The starting design is an 85-residue helical minibinder set against a YdhG-like domain-containing protein from Staphylococcus. All structures and binding outcomes here come from computation rather than measurement.

Target: METLDDFLETIDKEAHREKLKKVLQTILENYPELTMEIKWNQPMLLYKDNGSFILGFSKAKPHFAISPEKYTLDTFADDIKAAGYQMTKMFMKIKWTDEVNYDLIYRIIDFNIKDKKDSTSFWRR

Starting design: MLSKSEREMLVKFLFFAYAMAALQSGSFESDEALDKKLDIIDKKLDKLANMSIDDIMKFFEYHGMDKKKLEKIAKEALKEIKKFQ

The binder's first helix lays F13, F16, A19 and M20 across the target's strands and the loop residues W40, M90, F91 and W123. On one flank, the binder's second helix forms salt bridges from D31 to target K93 and from D39 to target K89. On the other, its fourth helix meets target K39 and W40. Every swap is made in the binder, and each step is compared with the current lead, initially this design.

## Step 1: F16P

Problem: Does F16P damage the interface?

Solution: Yes, predicted binding suffers. The phenylalanine packs against target M44, F53, S67 and W123. Proline keeps only W123, and the binder shifts. Losing a large ring and straining the helix probably both contribute.

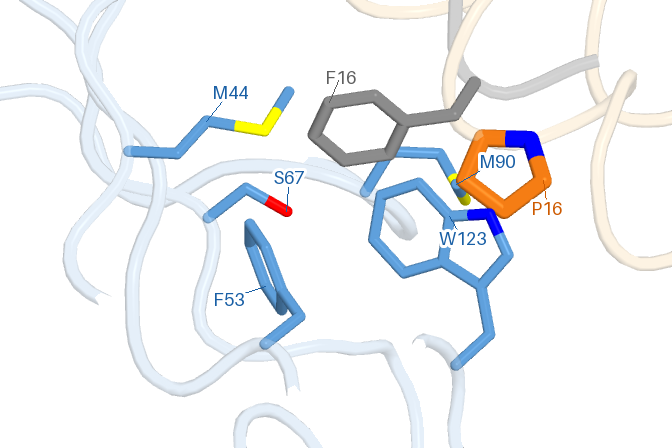
F16P near target M44, F53 and W123, with the old side chain gray, the new one orange and target residues blue. In every panel, a dashed line is a polar contact in that particular model; the text follows the consensus of the predictions, so the two can differ.

## Step 2: F16R/D35S/E80N

Problem: Tighter or looser binding after F16R/D35S/E80N?

Solution: Far looser, by prediction, and the binder has no reliable placement. A charge replaces the ring at a largely nonpolar site, while D35's hydrogen bond to the target K89 backbone and E80's salt bridge to target K39 are also at stake. The blame cannot be divided.

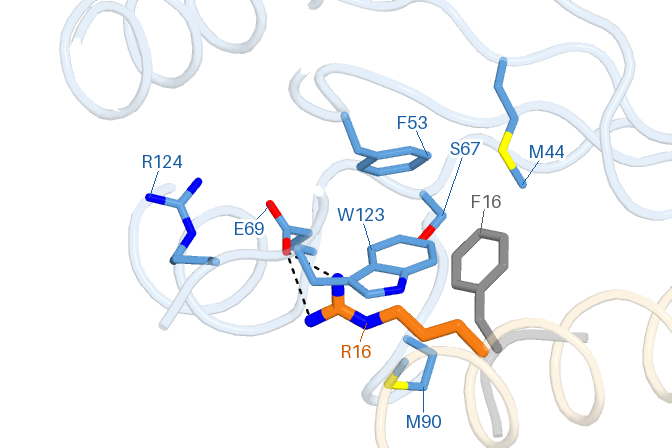
F16R among target M44, F53, M90 and W123.

## Step 3: D35A/E76L/A77F

Problem: Does D35A/E76L/A77F tend to improve or spoil binding?

Solution: It is predicted to spoil it badly, leaving the binder's position uncertain. Alanine cannot make D35's side-chain hydrogen bond to target K89, and the other swaps alter the surface facing target W40. Any of them could contribute.

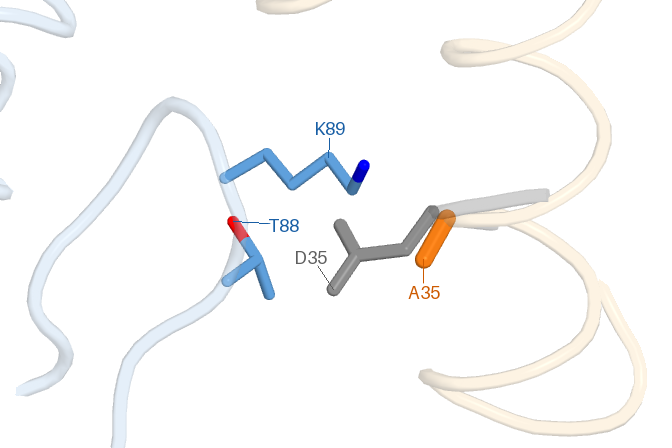
D35A laid onto the earlier design's pose, beside target T88 and K89.

## Step 4: M9L/F15L/D31A

Problem: What's the likely effect of M9L/F15L/D31A?

Solution: A loss in predicted binding. L9 rests more fully on target W123, but L15 only grazes target M90, and A31 gives up the salt bridge to target K93. The losses seem to outweigh the gain.

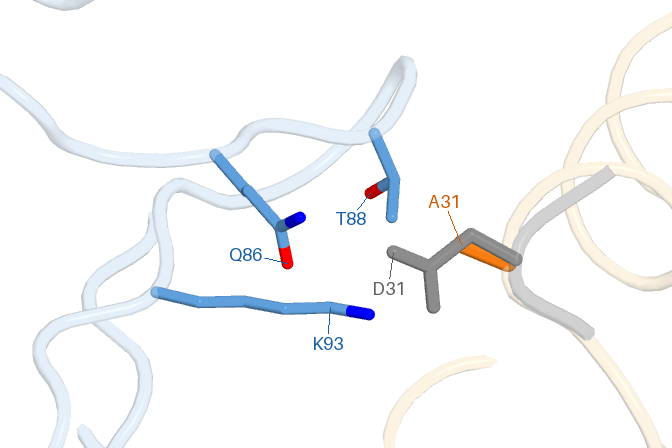
D31A beside target Q86, T88 and K93.

## Step 5: D39E

Problem: Does D39E harm the interface?

Solution: No, predicted binding holds, and the lead is unchanged. The longer acid still lies against target K89 but loses the salt bridge, which suggests that this pairing is dispensable.

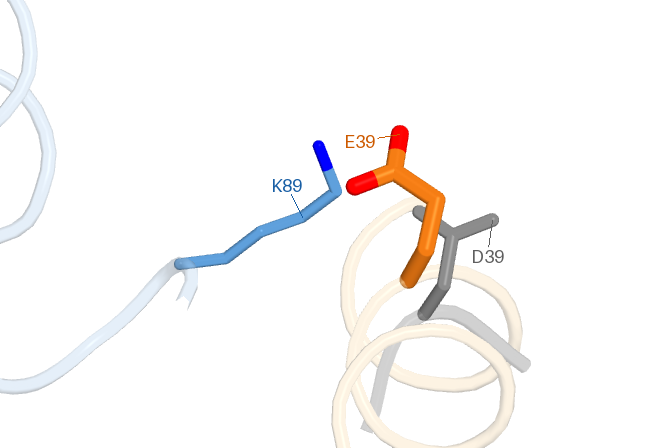
D39E beside target K89.

## Step 6: A77F

Problem: Is binding tighter or looser with A77F alone?

Solution: Looser, as modelled. Alanine just brushes target W40, and the larger ring finds no lasting partner. Binder D31 also slips off target T88. The added bulk may disturb how the binder sits, though the contacts leave the cause unclear.

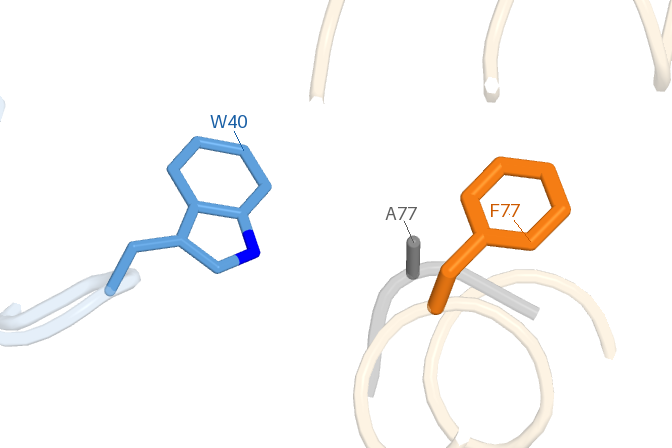
A77F near target W40.

## Step 7: D31N/D35T

Problem: Would D31N/D35T improve binding or spoil it?

Solution: It is expected to spoil it, and no dependable pose emerges. Both acids become neutral beside target K89 and K93. Losing charge near these lysines is a plausible cause, although neither swap is tried alone.

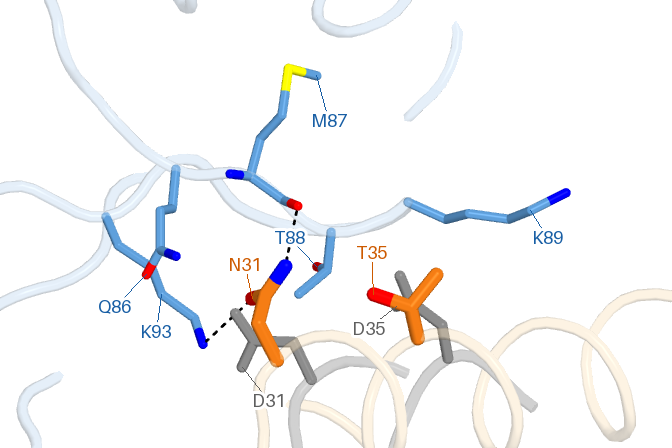
D31N and D35T near target T88, K89 and K93.

## Step 8: L23I/L38V/F84H

Problem: What is L23I/L38V/F84H likely to do?

Solution: It makes no real change to predicted binding, so the lead stays. I23 keeps target F91 and adds K93, V38 draws back from target M90, and H84 retains target G51, S121 and F122 while losing T120. Small gains and losses may cancel.

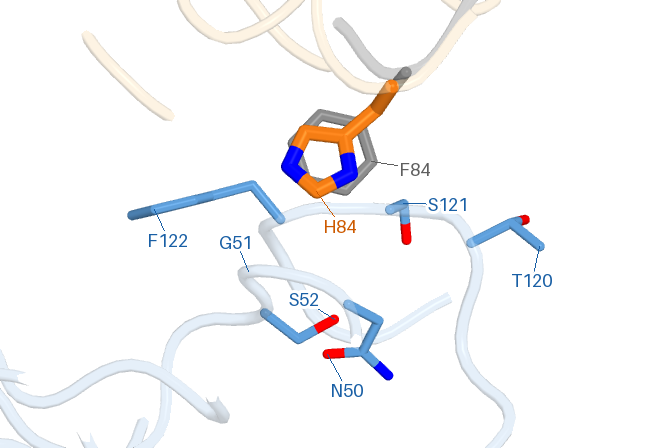
F84H beside target G51, T120, S121 and F122.

## Step 9: M9D

Problem: Does M9D damage the interface?

Solution: No, it benefits predicted binding, and this design becomes the current lead. Methionine hardly reaches target W123, whereas aspartate forms a salt bridge with R125 at the target's C-terminus. An underused position now offers a complementary charge, which probably explains the gain.

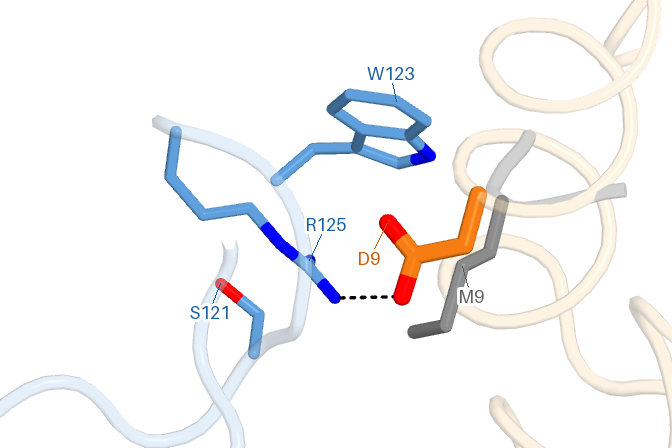
M9D near target W123 and R125.

## Step 10: I73V

Problem: Tighter or looser after I73V?

Solution: Neither, by prediction, and the swap is set aside. Valine preserves both the packing and the backbone hydrogen bond with target W40, so isoleucine's extra carbon seems unnecessary. Binder S5 loses a hydrogen bond to target R125 without evident cost.

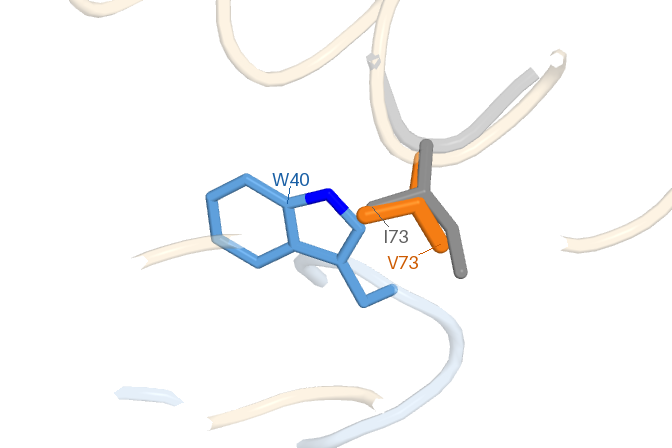
I73V beside target W40.

## Step 11: S5W/E80W

Problem: Does S5W/E80W tend to help or hurt binding?

Solution: It seems to do neither in the prediction, and the lead stands. W5 trades a hydrogen bond with target R125 for packing. W80 spreads onto target L46 and F122 and ends a like-charge encounter with target E37, but sacrifices the salt bridge to target K39. More contact need not mean a better design.

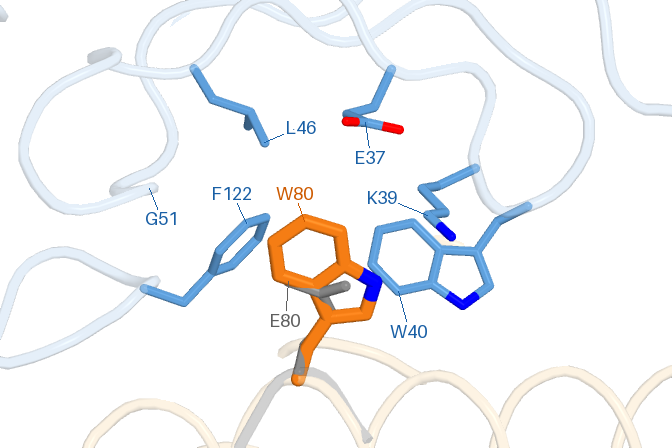
E80W among target E37, K39, W40, L46 and F122.

## Step 12: E8Q/L23I/E76L

Problem: What's the likely effect of E8Q/L23I/E76L?

Solution: Little change in computed binding, so none is kept. Position 8 remains at the fringe of target R125, I23 still sits on target F91, and L76 eases away from target W40. Little of the central packing changes, which may explain the tolerance.

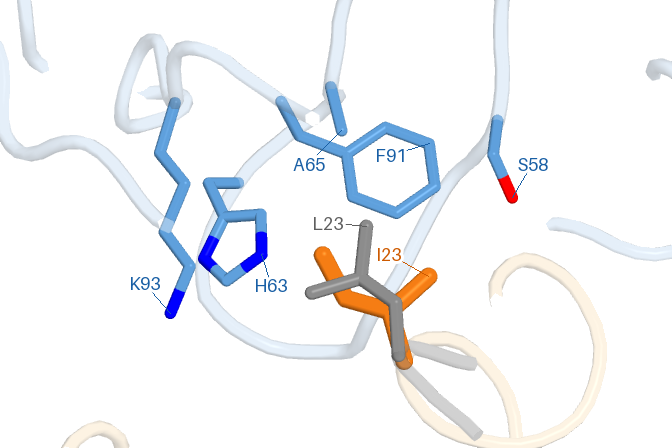
L23I near target F91 and K93.

## Step 13: I73V/E80I

Problem: Is the interface damaged by I73V/E80I?

Solution: No, predicted binding improves, and the pair enters the current lead. I80 gives up the salt bridge to target K39, escapes the like charge of target E37, and packs on target W40 and F122. V73 stays against W40, to which binder E76 gains a hydrogen bond. Since I73V alone is neutral, E80I is the likelier contributor, though the two may cooperate.

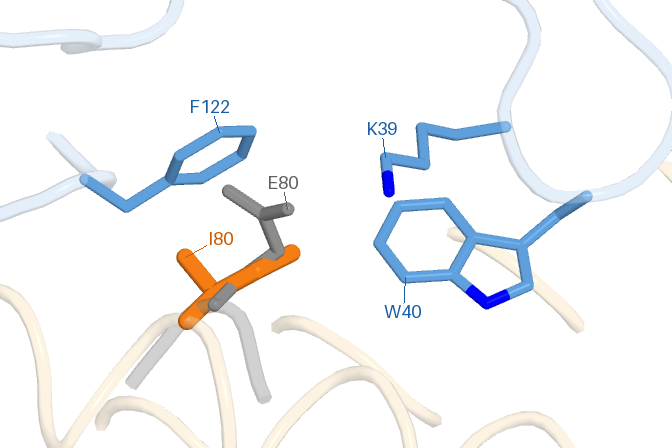
E80I beside target K39, W40 and F122.

## Step 14: L34E

Problem: Tighter or looser binding after L34E?

Solution: Tighter, as modelled, making this the current lead. Leucine has no persistent target contact. Glutamate forms a salt bridge with target K93, hydrogen-bonds to T88 and packs against T88 and F91. Its carbon stem and charged tip appear well suited to this mixed patch.

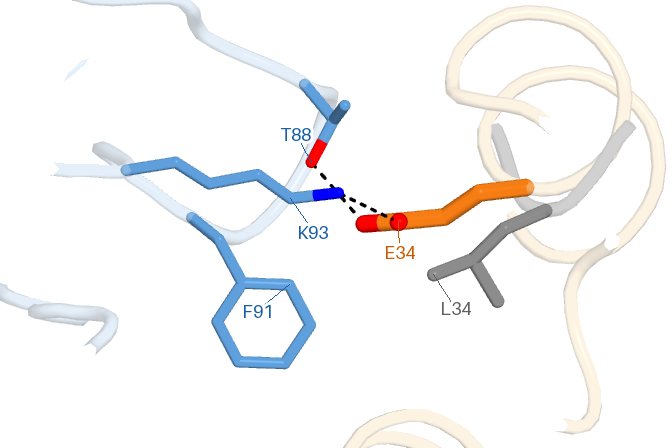
L34E with target T88, F91 and K93.

## Step 15: L23Q

Problem: Does L23Q improve or spoil binding?

Solution: Apparently neither, in the prediction, and leucine stays. Glutamine keeps the packing on target F91 and adds a hydrogen bond to target H63. The new bond may only repay the cost of drawing a polar group out of water.

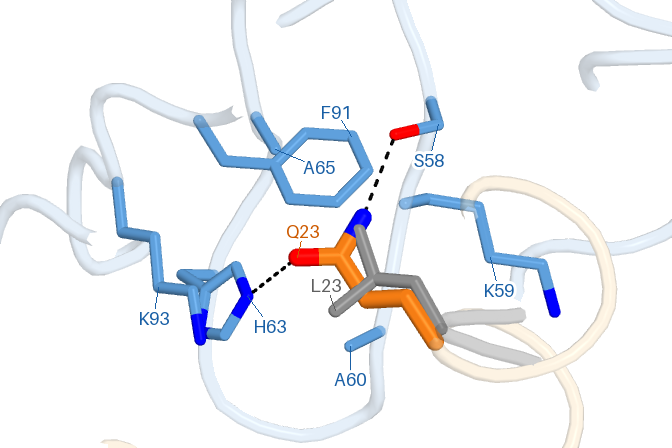
L23Q near target H63 and F91.

## Step 16: F15N/D31F/A77D

Problem: What effect is expected from F15N/D31F/A77D?

Solution: A large loss in predicted binding. N15 scarcely reaches target M90, and F31 cannot pair with target K93. D77 gains a hydrogen bond to target W40, but binder E76 loses its own. The positions weakened in step 4 are weakened again, which casts suspicion on them without singling out either.

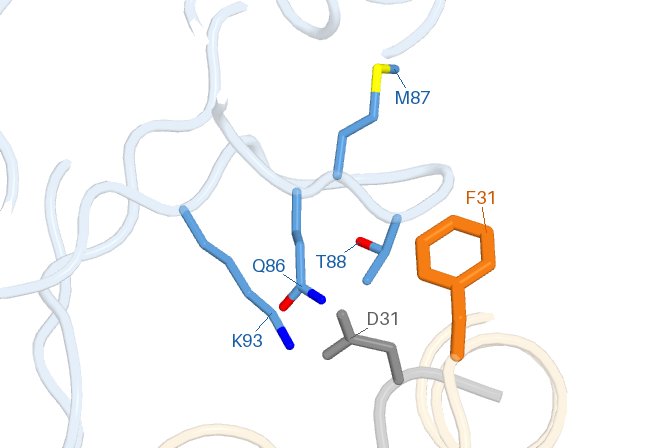
D31F beside target Q86, T88 and K93.

## Step 17: E71K

Problem: Does E71K damage the interface?

Solution: No, computed binding holds, and the lead stays as it is. Neither side chain makes lasting contact with the target, which probably explains why reversing the charge matters so little.

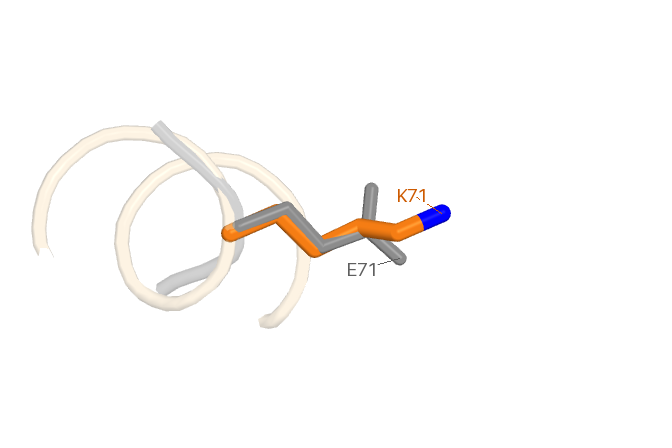
E71K, with no target residue close enough to draw.

## Step 18: D9Y/F15L/D31N

Problem: Tighter or looser with D9Y/F15L/D31N?

Solution: Much looser, by prediction. Y9 hydrogen-bonds to the backbone of target F122 and W123, and N31 to target Q86 and K93, but the salt bridges to target R125 and K93 from these positions vanish. L15 leaves target M90, and binder K12 loses its hold on target W123 and R124. The new bonds seem poor compensation.

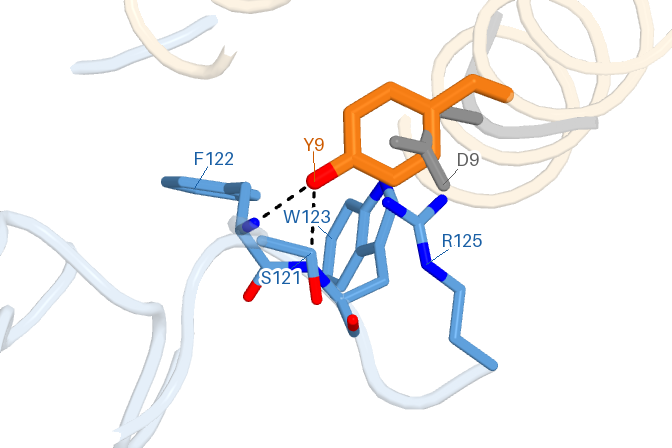
D9Y with target S121, F122, W123 and R125.

## Step 19: L38V/K69L/A74T

Problem: Does L38V/K69L/A74T tend to improve or spoil binding?

Solution: It is predicted to improve it, and all three swaps join the current lead. V38 still packs on target M90, L69 just grazes target W40, and T74 makes no steady contact. These changes explain little. The gain may be indirect, as binder Q24 now hydrogen-bonds to target N41 and binder K72 settles against target W40.

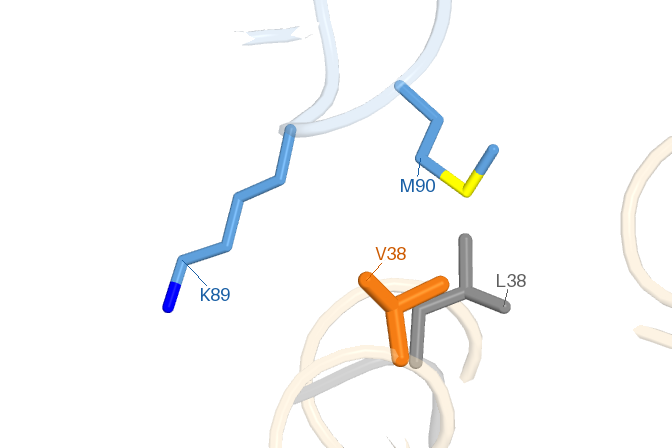
L38V near target K89 and M90.

## What this target wants

The best design overall carries M9D/L34E/L38V/K69L/I73V/A74T/E80I. Its interface is modelled with confidence, and its predicted binding is far better than that of the start.

Final design: MLSKSEREDLVKFLFFAYAMAALQSGSFESDEAEDKKVDIIDKKLDKLANMSIDDIMKFFEYHGMDKKLLEKVTKEALKIIKKFQ

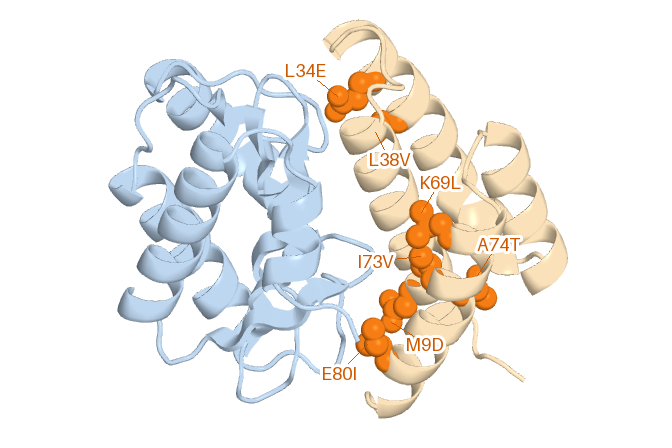
The final complex, with the target pale blue, the binder pale orange and the side chains that differ from the start as orange spheres.

The predictions favor a nonpolar center on the binder's first helix. Keep the aromatic F16 against target M44, F53 and W123, and probably F15 against target M90. Binder F13, A19 and M20 complete this surface, although they are never varied.

Around that center, the predictions favor acids facing the target's basic residues. The clearest cases are binder D9 with target R125 and binder E34 with target K93. Binder D31 and D35 also look worth keeping: every design that replaces either fares worse, though always with other swaps present.

On the fourth helix, the predictions favor moderate nonpolar side chains, with V73 at target W40 and I80 at target K39 and F122, and a small residue at 77. Binder positions 23, 39 and 71 tolerate the changes tried. Avoid proline at 16, a bulky ring at 77, and stripping acids from around the target's K89, K93 and R125, even where a replacement offers new hydrogen bonds.